# Fitting a nanobody to the edge of an exonuclease sheet

How does one loop satisfy an exposed strand backbone, a row of greasy side chains and an acidic helix all at once? That is the problem posed by this site on an exonuclease from the Asgard group. Our nanobody meets it mainly with its CDR3 loop.

Target sequence: MPTLSESLKNIYVVLHNVHSASKTVETAQVVYGLGFSNFVVSKAEGSAAQAGVPDANRLAMKMKQNFMVLPDLKDVLEVLNIERPLLITSPVLTKERLDLNQLFERTKSEERIAIILSGSNSSFSRKEMDLGECRSLEARVDIGPAGTAAIILYALSMKE

Starting nanobody: QVQLVESGGGLAKPGGSLRLSCVATGTISRLKNMGWYRQAPGKDRELVAEINDKGTTKYADSVKGRFTISRDDAKNAVYLQMSDLKSEDTAVYYCNIEFRFRHRGRPAFIFYWGQGTRVTVSS

Co-folded model of the target and the binder:
Amino acid sequence: MPTLSESLKNIYVVLHNVHSASKTVETAQVVYGLGFSNFVVSKAEGSAAQAGVPDANRLAMKMKQNFMVLPDLKDVLEVLNIERPLLITSPVLTKERLDLNQLFERTKSEERIAIILSGSNSSFSRKEMDLGECRSLEARVDIGPAGTAAIILYALSMKE
Amino acid sequence: QVQLVESGGGLAKPGGSLRLSCVATGTISRLKNMGWYRQAPGKDRELVAEINDKGTTKYADSVKGRFTISRDDAKNAVYLQMSDLKSEDTAVYYCNIEFRFRHRGRPAFIFYWGQGTRVTVSS
């Protein structure tokens, strides 16, 4: 496995409210394939729960990386002690763009950083959005969780 | 919050002994599989020993008869007693814990690695 900077070991990619096994596995592949250690699934349902979660777990075991399955987003924040969760929302719904330089500066602390992605074609609920900071990518439309993870994580890896 | 803390590494001479400890802290209700892996410079991380919730153990061939894994569920801990140490045992040792628990009354699952403790065996 390629080595990843110590400063990026605090990154947790959270796939929330996912129903698709393929979205689950593809997002895990992006996280671990780019050398990041921590993938979390919350509120998995349908084929994501039945097939996606077991497949992601097998990948984590093979690649010797961390994997967590939690009931809901609030559980993620409590278990991981996340103080400033970052929700990546649709660029149509959220005008404030993700500042990758600012995010990279956060990685230099000991703070655990949760990058929360929607596994649903709809965005997060209002209650979920109130849990943290909402930011969008500079894209015309939502490009899905695996693509979003790839852009953010690749950019962070290039800055180190 | 859940954390894994390894300790007990250090410098040893060939033929010596060390005892590694890994303690899981946080909200933990049931430990399933626990194990030790190691990564020598320039090599991939490899299994050293593992123990499941029934007490069944598995060892890498290279450490059989020299290393003993054990668990203490009351302390949420796993231990590796290393004896007859050899220079090829030099590595960073990582504990790994798989456990299930309930959070807010609902099931959760974690497969997680410790940060590592260095063992150096040299004359």

All structures and binding effects here are computed, not measured. Numbering runs sequentially along each chain: the binder residues discussed are numbered 96 and up, and the target's are below 80. Each mutant is built on, and compared with, the best design so far, called the baseline.

## His103Arg/Ile110Trp

Binder His103 hydrogen-bonds to target Asp75 and touches Glu78 and Val79, while Ile110 rests on Met68. How does this mutant bind compared with the baseline?

Prediction: More weakly.

Arg103 forms salt bridges with both acids and Trp110 reaches Val79, but their neighbors shift: Phe109 trades Asn57 for Val53, and Phe111 loses Ala60. The bulky indole may unsettle the strand.

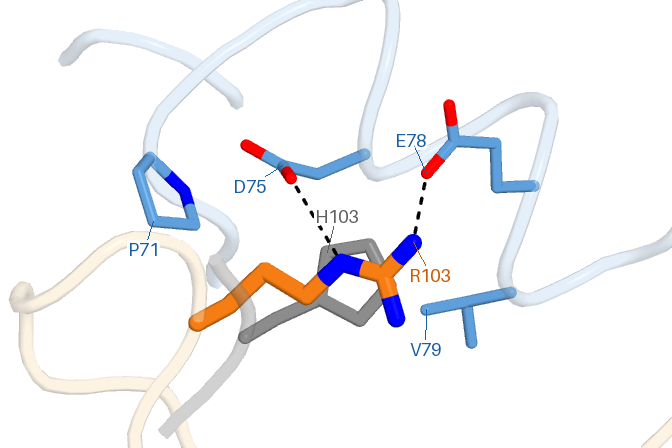
His103Arg near target Asp75 and Glu78, with the old side chain gray, the new one orange and target residues blue. Throughout, dashed lines are the polar contacts of just the one model drawn; the text follows the consensus of the predictions, so the two can differ.

## His103Arg/Tyr112Lys

His103 sits against the target's acidic helix. Tyr112 hydrogen-bonds to target Tyr12 and touches Asn66 and Met68. Do these swaps strengthen or weaken binding?

Prediction: They strengthen it, and both join the baseline.

Arg103 pairs with Asp75 and Glu78, Lys112 only grazes Asn66, and Phe101 gains Leu70. The salt bridges may help, though they also formed in the weaker previous mutant.

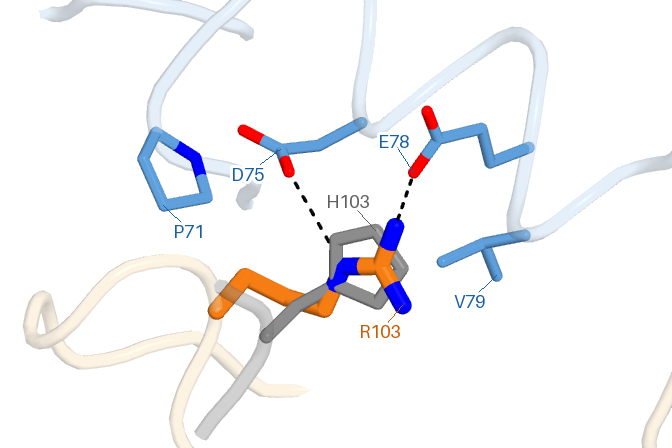
His103Arg beside target Pro71, Asp75, Glu78 and Val79.

## Ala108Gly/Ile110Leu

Ala108 touches target Leu70, and Ile110 lies against Met68. What is the verdict?

Prediction: Strongly detrimental.

Gly108 gives up Leu70 and just brushes Val69, while Leu110 keeps Met68. Such modest contact changes do not explain so large a drop.

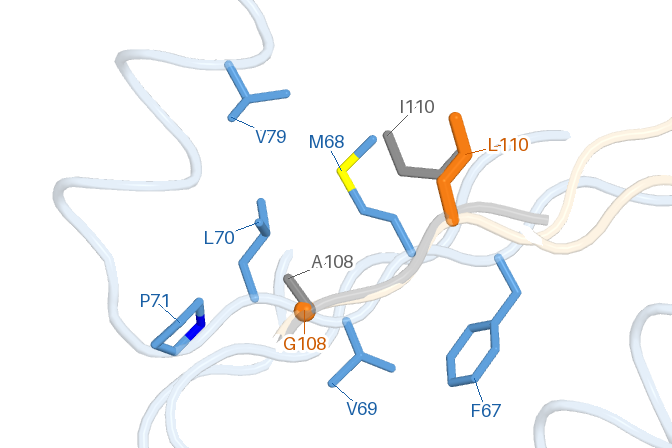
Ala108Gly/Ile110Leu along target Met68, Val69 and Leu70.

## Arg103His/Arg106Lys

Arg103 pairs with target Asp75 and Glu78, and Arg106 leans on Pro71. Does this mutant weaken or strengthen the association?

Prediction: It weakens it.

Lys106 still touches Pro71, but His103 offers a hydrogen bond to Asp75 in place of the salt bridges. Reduced charge pairing is a plausible cause, although neither swap is tested alone.

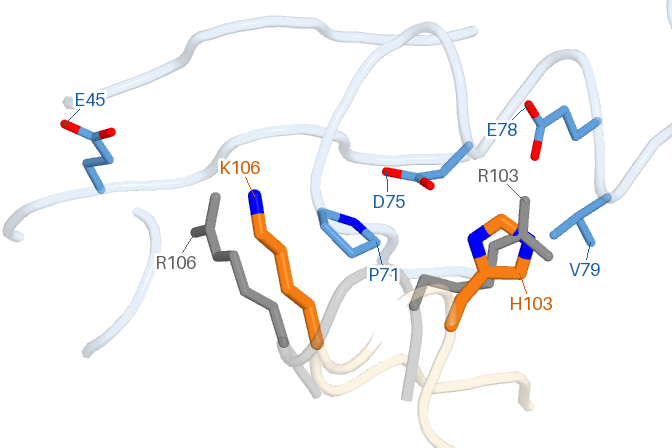
Arg103His/Arg106Lys near target Pro71, Asp75 and Glu78.

## Phe101Leu/Ile110Pro

Phe101 contacts target Leu70, and Ile110 covers Met68. How does binding compare with the baseline?

Prediction: It is far weaker.

No reliable bound arrangement emerges. Proline restricts the backbone, so it may distort the stretch where binder residues 109 and 111 pair with the target strand.

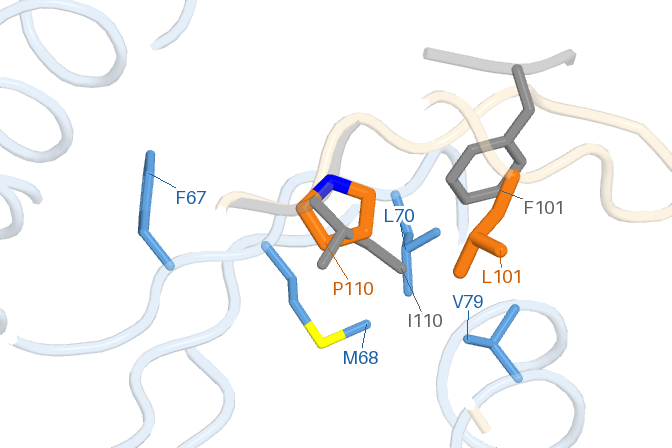
Phe101Leu/Ile110Pro laid onto the baseline's pose, near target Met68 and Leu70.

## Arg104Trp/Phe109Tyr

Arg104 forms salt bridges with target Asp75 and Glu78. Phe109 nestles among Val53, Asn57, Phe67 and Val69. Is binding expected to strengthen or weaken?

Prediction: It weakens sharply.

The binder cannot be placed with confidence. Losing a positive charge beside the acids could be costly, as could adding a hydroxyl to a largely nonpolar patch.

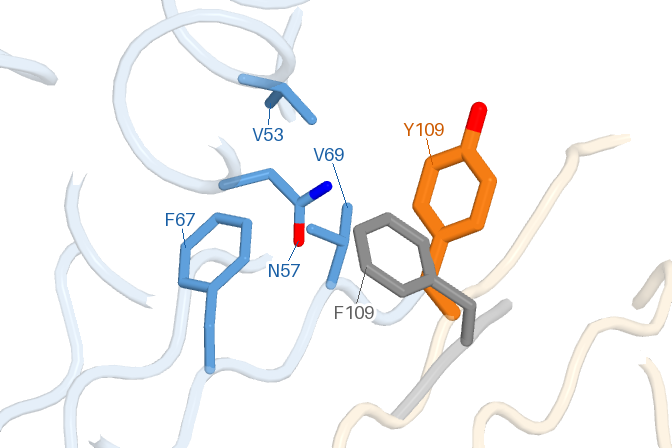
Phe109Tyr among target Val53, Asn57, Phe67 and Val69.

## Ala108Gly/Phe111Asn

Ala108 touches target Leu70. Phe111 lies over Ala60 and Met61, with its backbone bonded to Phe67. What is the verdict on this pair?

Prediction: Beneficial, so both swaps carry forward.

Asn111 keeps the backbone bond and adds a hydrogen bond to Asn57, while binder Asn96 gains Met61. Gly108 hardly reaches Val69. The new polar contact may explain the gain, though glycine's flexibility could contribute.

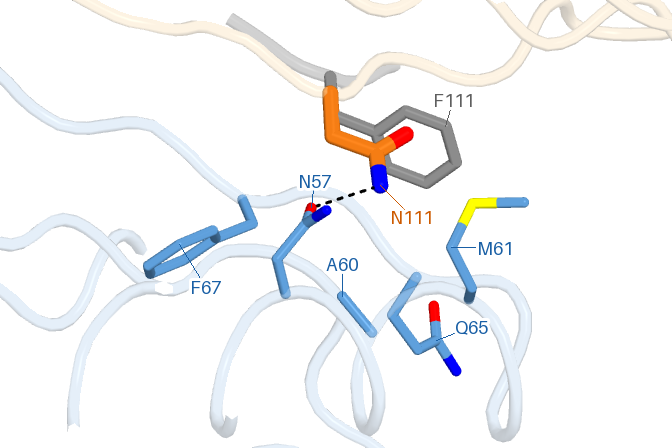
Phe111Asn beside target Asn57, Ala60, Met61 and Phe67.

## Arg103His/Ile110Leu

Arg103 bridges target Asp75 and Glu78, and Ile110 meets Met68. Does the association weaken or strengthen?

Prediction: It strengthens, making this the new baseline.

His103 now hydrogen-bonds to Glu78, and Leu110 retains Met68. Phe101 gains Val79, Arg106 gains Asp75 and Pro107 gains Pro71, although Arg104 loses its bridge to Asp75. Both swaps appeared earlier in losing mutants, which suggests that their value depends on the surrounding loop.

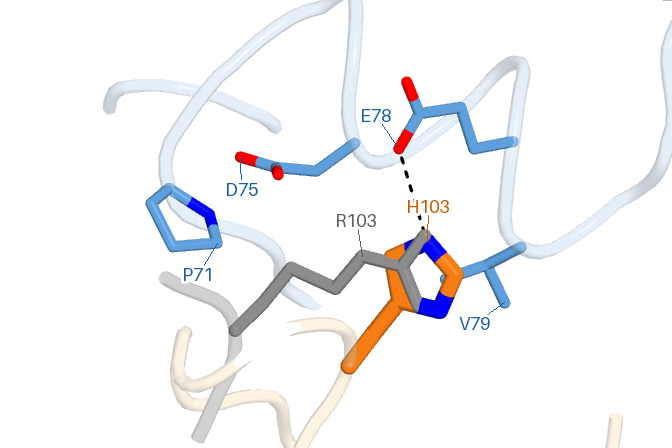
Arg103His against target Asp75, Glu78 and Val79.

## Arg102Trp/Asn111Phe

Arg102 has no lasting contact with the target, whereas Asn111 hydrogen-bonds to Asn57. How does this mutant bind relative to the baseline?

Prediction: Much more weakly.

Trp102 finds no steady partner either. Phe111 returns to Ala60 and Met61, but its bond to Asn57 is gone and Asn96 loses Met61. That points to position 111, without excluding an indirect effect of Trp102.

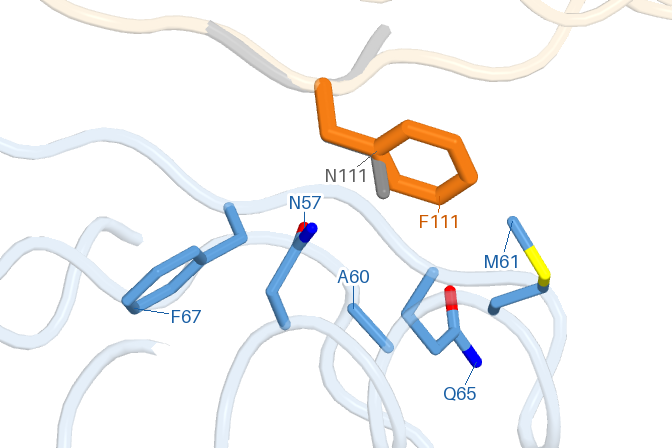
Asn111Phe near target Asn57, Ala60 and Met61.

## Asn96Gly/Arg106Gly

Asn96 touches target Met61, while Arg106 lies on Pro71 and pairs with Asp75. Do the glycines strengthen or weaken binding?

Prediction: They weaken it greatly.

The modelled complex is too uncertain to read. Glycine removes both side chains and probably makes the loop harder to hold in shape.

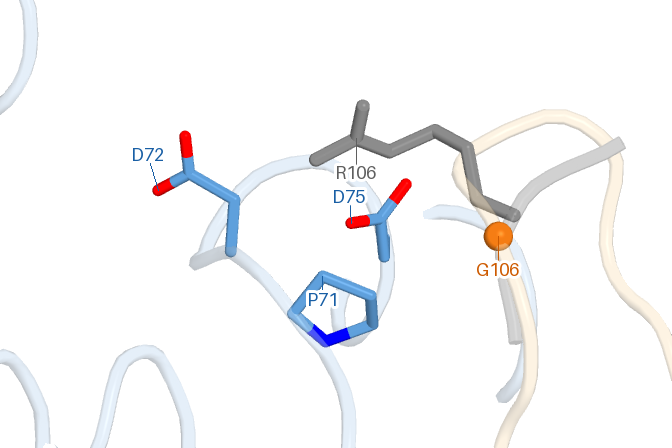
Arg106Gly beside target Pro71, Asp72 and Asp75.

## Glu98Gln/Asn111Val

Glu98 and Asn111 both hydrogen-bond to target Asn57. What is the verdict here?

Prediction: Highly detrimental.

Gln98 touches Met61 instead, Val111 leans on Phe67 while keeping its backbone bond, and Phe109 loses its packing against Val69. Leaving Asn57 without either partner is a likely cost.

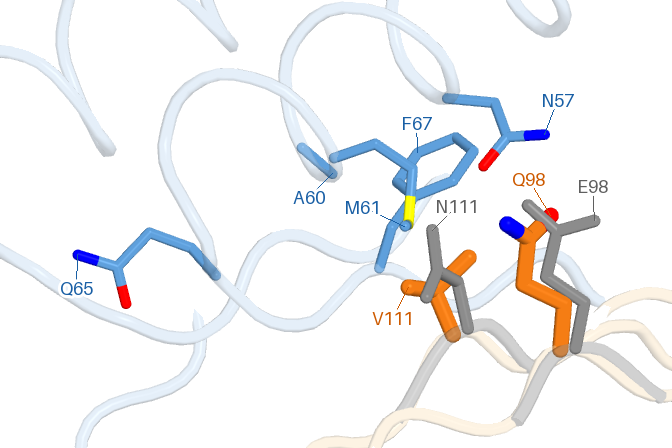
Glu98Gln/Asn111Val around target Asn57, Met61 and Phe67.

## Phe101Trp/Asn111Ile

Phe101 spans target Leu70 and Val79, and Asn111 bonds to Asn57. Does this pair weaken or strengthen the association?

Prediction: It weakens it severely.

No dependable pose is found. Isoleucine's side chain cannot hydrogen-bond, and tryptophan may be too large for the space at 101.

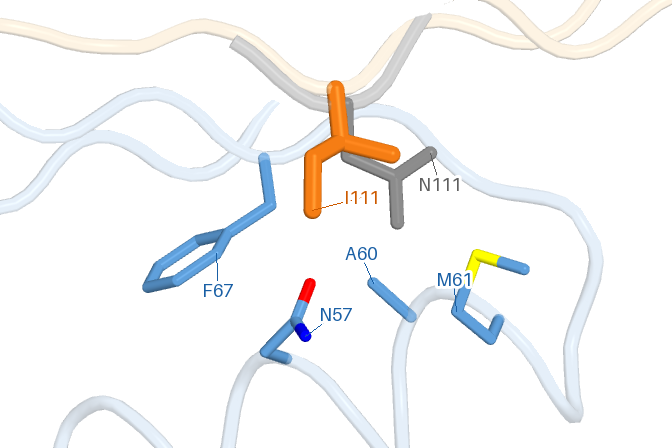
Asn111Ile near target Asn57, Met61 and Phe67.

## Phe101Trp/Gly108Arg

Phe101 rests on target Leu70 and Val79, while Gly108 skims Val69 and Leu70. How does the mutant's binding compare?

Prediction: It is far weaker than the baseline's.

The binder's position is uncertain. Both swaps add bulk near Leu70, so crowding is a reasonable guess.

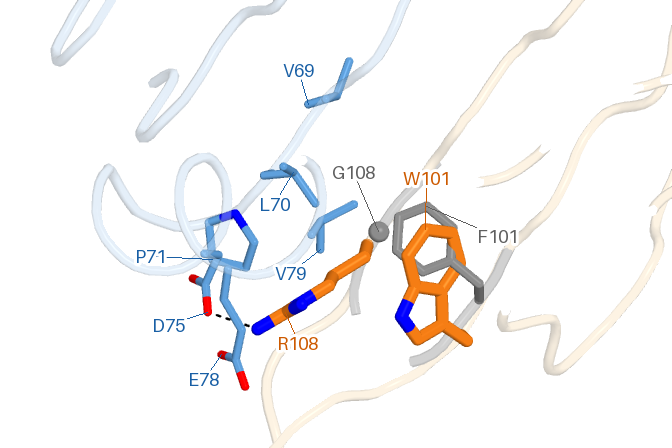
Phe101Trp/Gly108Arg around target Val69, Leu70 and Val79.

## Arg106Asn/Phe109Asp

Arg106 pairs with target Asp75, and Phe109 contacts Asn57, Phe67 and Val69. Should binding strengthen or weaken?

Prediction: It weakens.

Asn106 keeps Pro71 but loses Asp75, and Asp109 retains only the backbone bond to Val69. His103 gains Asp75 as Pro107 leaves Pro71. The surviving strand pairing apparently cannot make up for the missing ring and salt bridge.

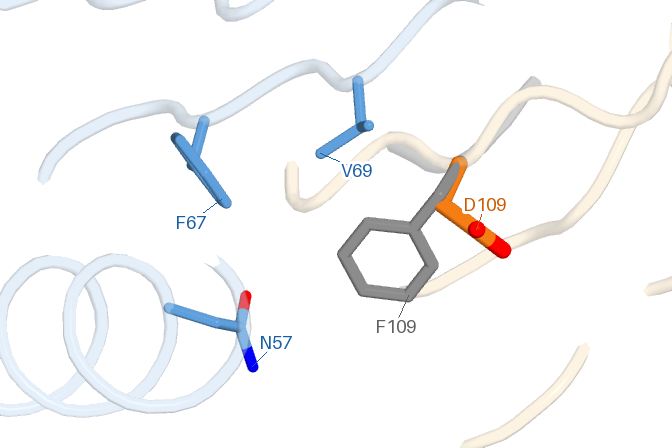
Phe109Asp beside target Asn57, Phe67 and Val69.

## Phe109Tyr/Asn111Asp

Phe109 lies against target Asn57, Phe67 and Val69, and Asn111 hydrogen-bonds to Asn57. What is the verdict on these swaps?

Prediction: Strongly detrimental.

Tyr109 keeps its packing and gains a hydrogen bond to Asn57, but Asp111 and Glu98 make none with it. Asn96 and Trp113 both lose Met61. Aspartate lacks the amide's donor group, and its charge may repel Glu98.

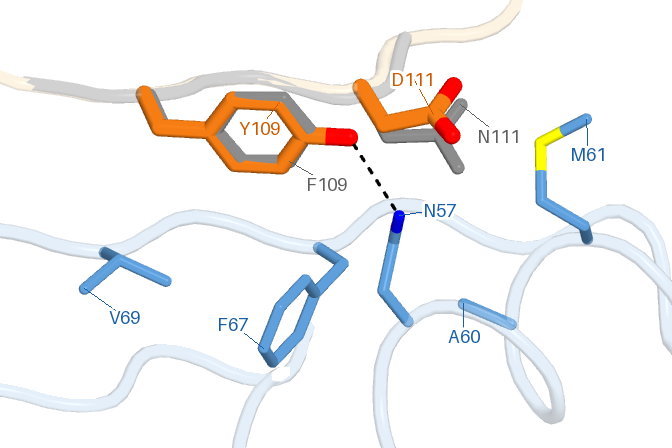
Phe109Tyr/Asn111Asp near target Asn57, Met61, Phe67 and Val69.

## Phe101Lys/Asn111Lys

Phe101 covers target Leu70 and Val79, and Asn111 engages Asn57. Do the lysines weaken or strengthen the association?

Prediction: They weaken it greatly.

There is no trustworthy complex to inspect. A charge probably suits the greasy patch at 101 poorly, and lysine may be too long to mimic Asn111.

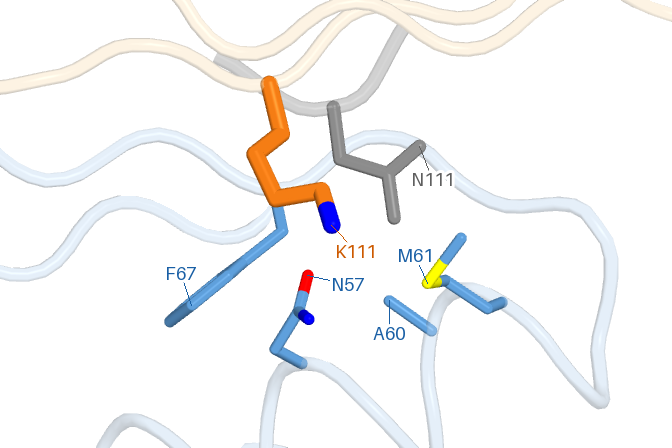
Asn111Lys beside target Asn57, Ala60, Met61 and Phe67.

## What the predictions favor

The best design carries Ala108Gly/Ile110Leu/Phe111Asn/Tyr112Lys, with histidine restored at 103. It is predicted to bind far better than the start, through a confidently modelled interface.

Final nanobody: QVQLVESGGGLAKPGGSLRLSCVATGTISRLKNMGWYRQAPGKDRELVAEINDKGTTKYADSVKGRFTISRDDAKNAVYLQMSDLKSEDTAVYYCNIEFRFRHRGRPGFLNKWGQGTRVTVSS

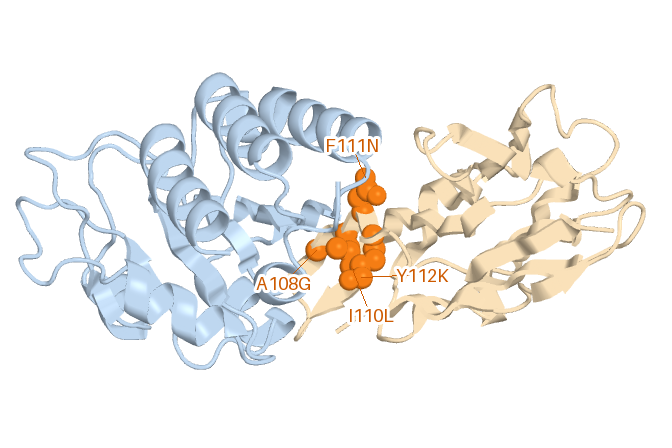
The final complex, with the target pale blue, the binder pale orange and side chains that differ from the start as orange spheres.

The predictions favor a loop that pairs with the target's strand, with the backbones of binder residues 109 and 111 bonded to Val69 and Phe67. Nonpolar side chains surround that pairing: Phe109 on Phe67 and Val69, Leu110 on Met68, Phe101 across Leu70 and Val79, and Trp113 on Met61 and Lys64.

At 111 they favor a small, neutral amide, which joins Glu98 in bonding to target Asn57. The acidic helix is met by Arg104 and Arg106, while the choice between histidine and arginine at 103 appears to depend on context.

The swaps came in pairs, so lessons about single positions remain inferences. With that limit, the predictions argue against adding bulk at 101 and 108, placing proline or tryptophan at 110, removing the arginines that face the acids, making 109 more polar, or replacing Asn111 with a greasy or charged side chain.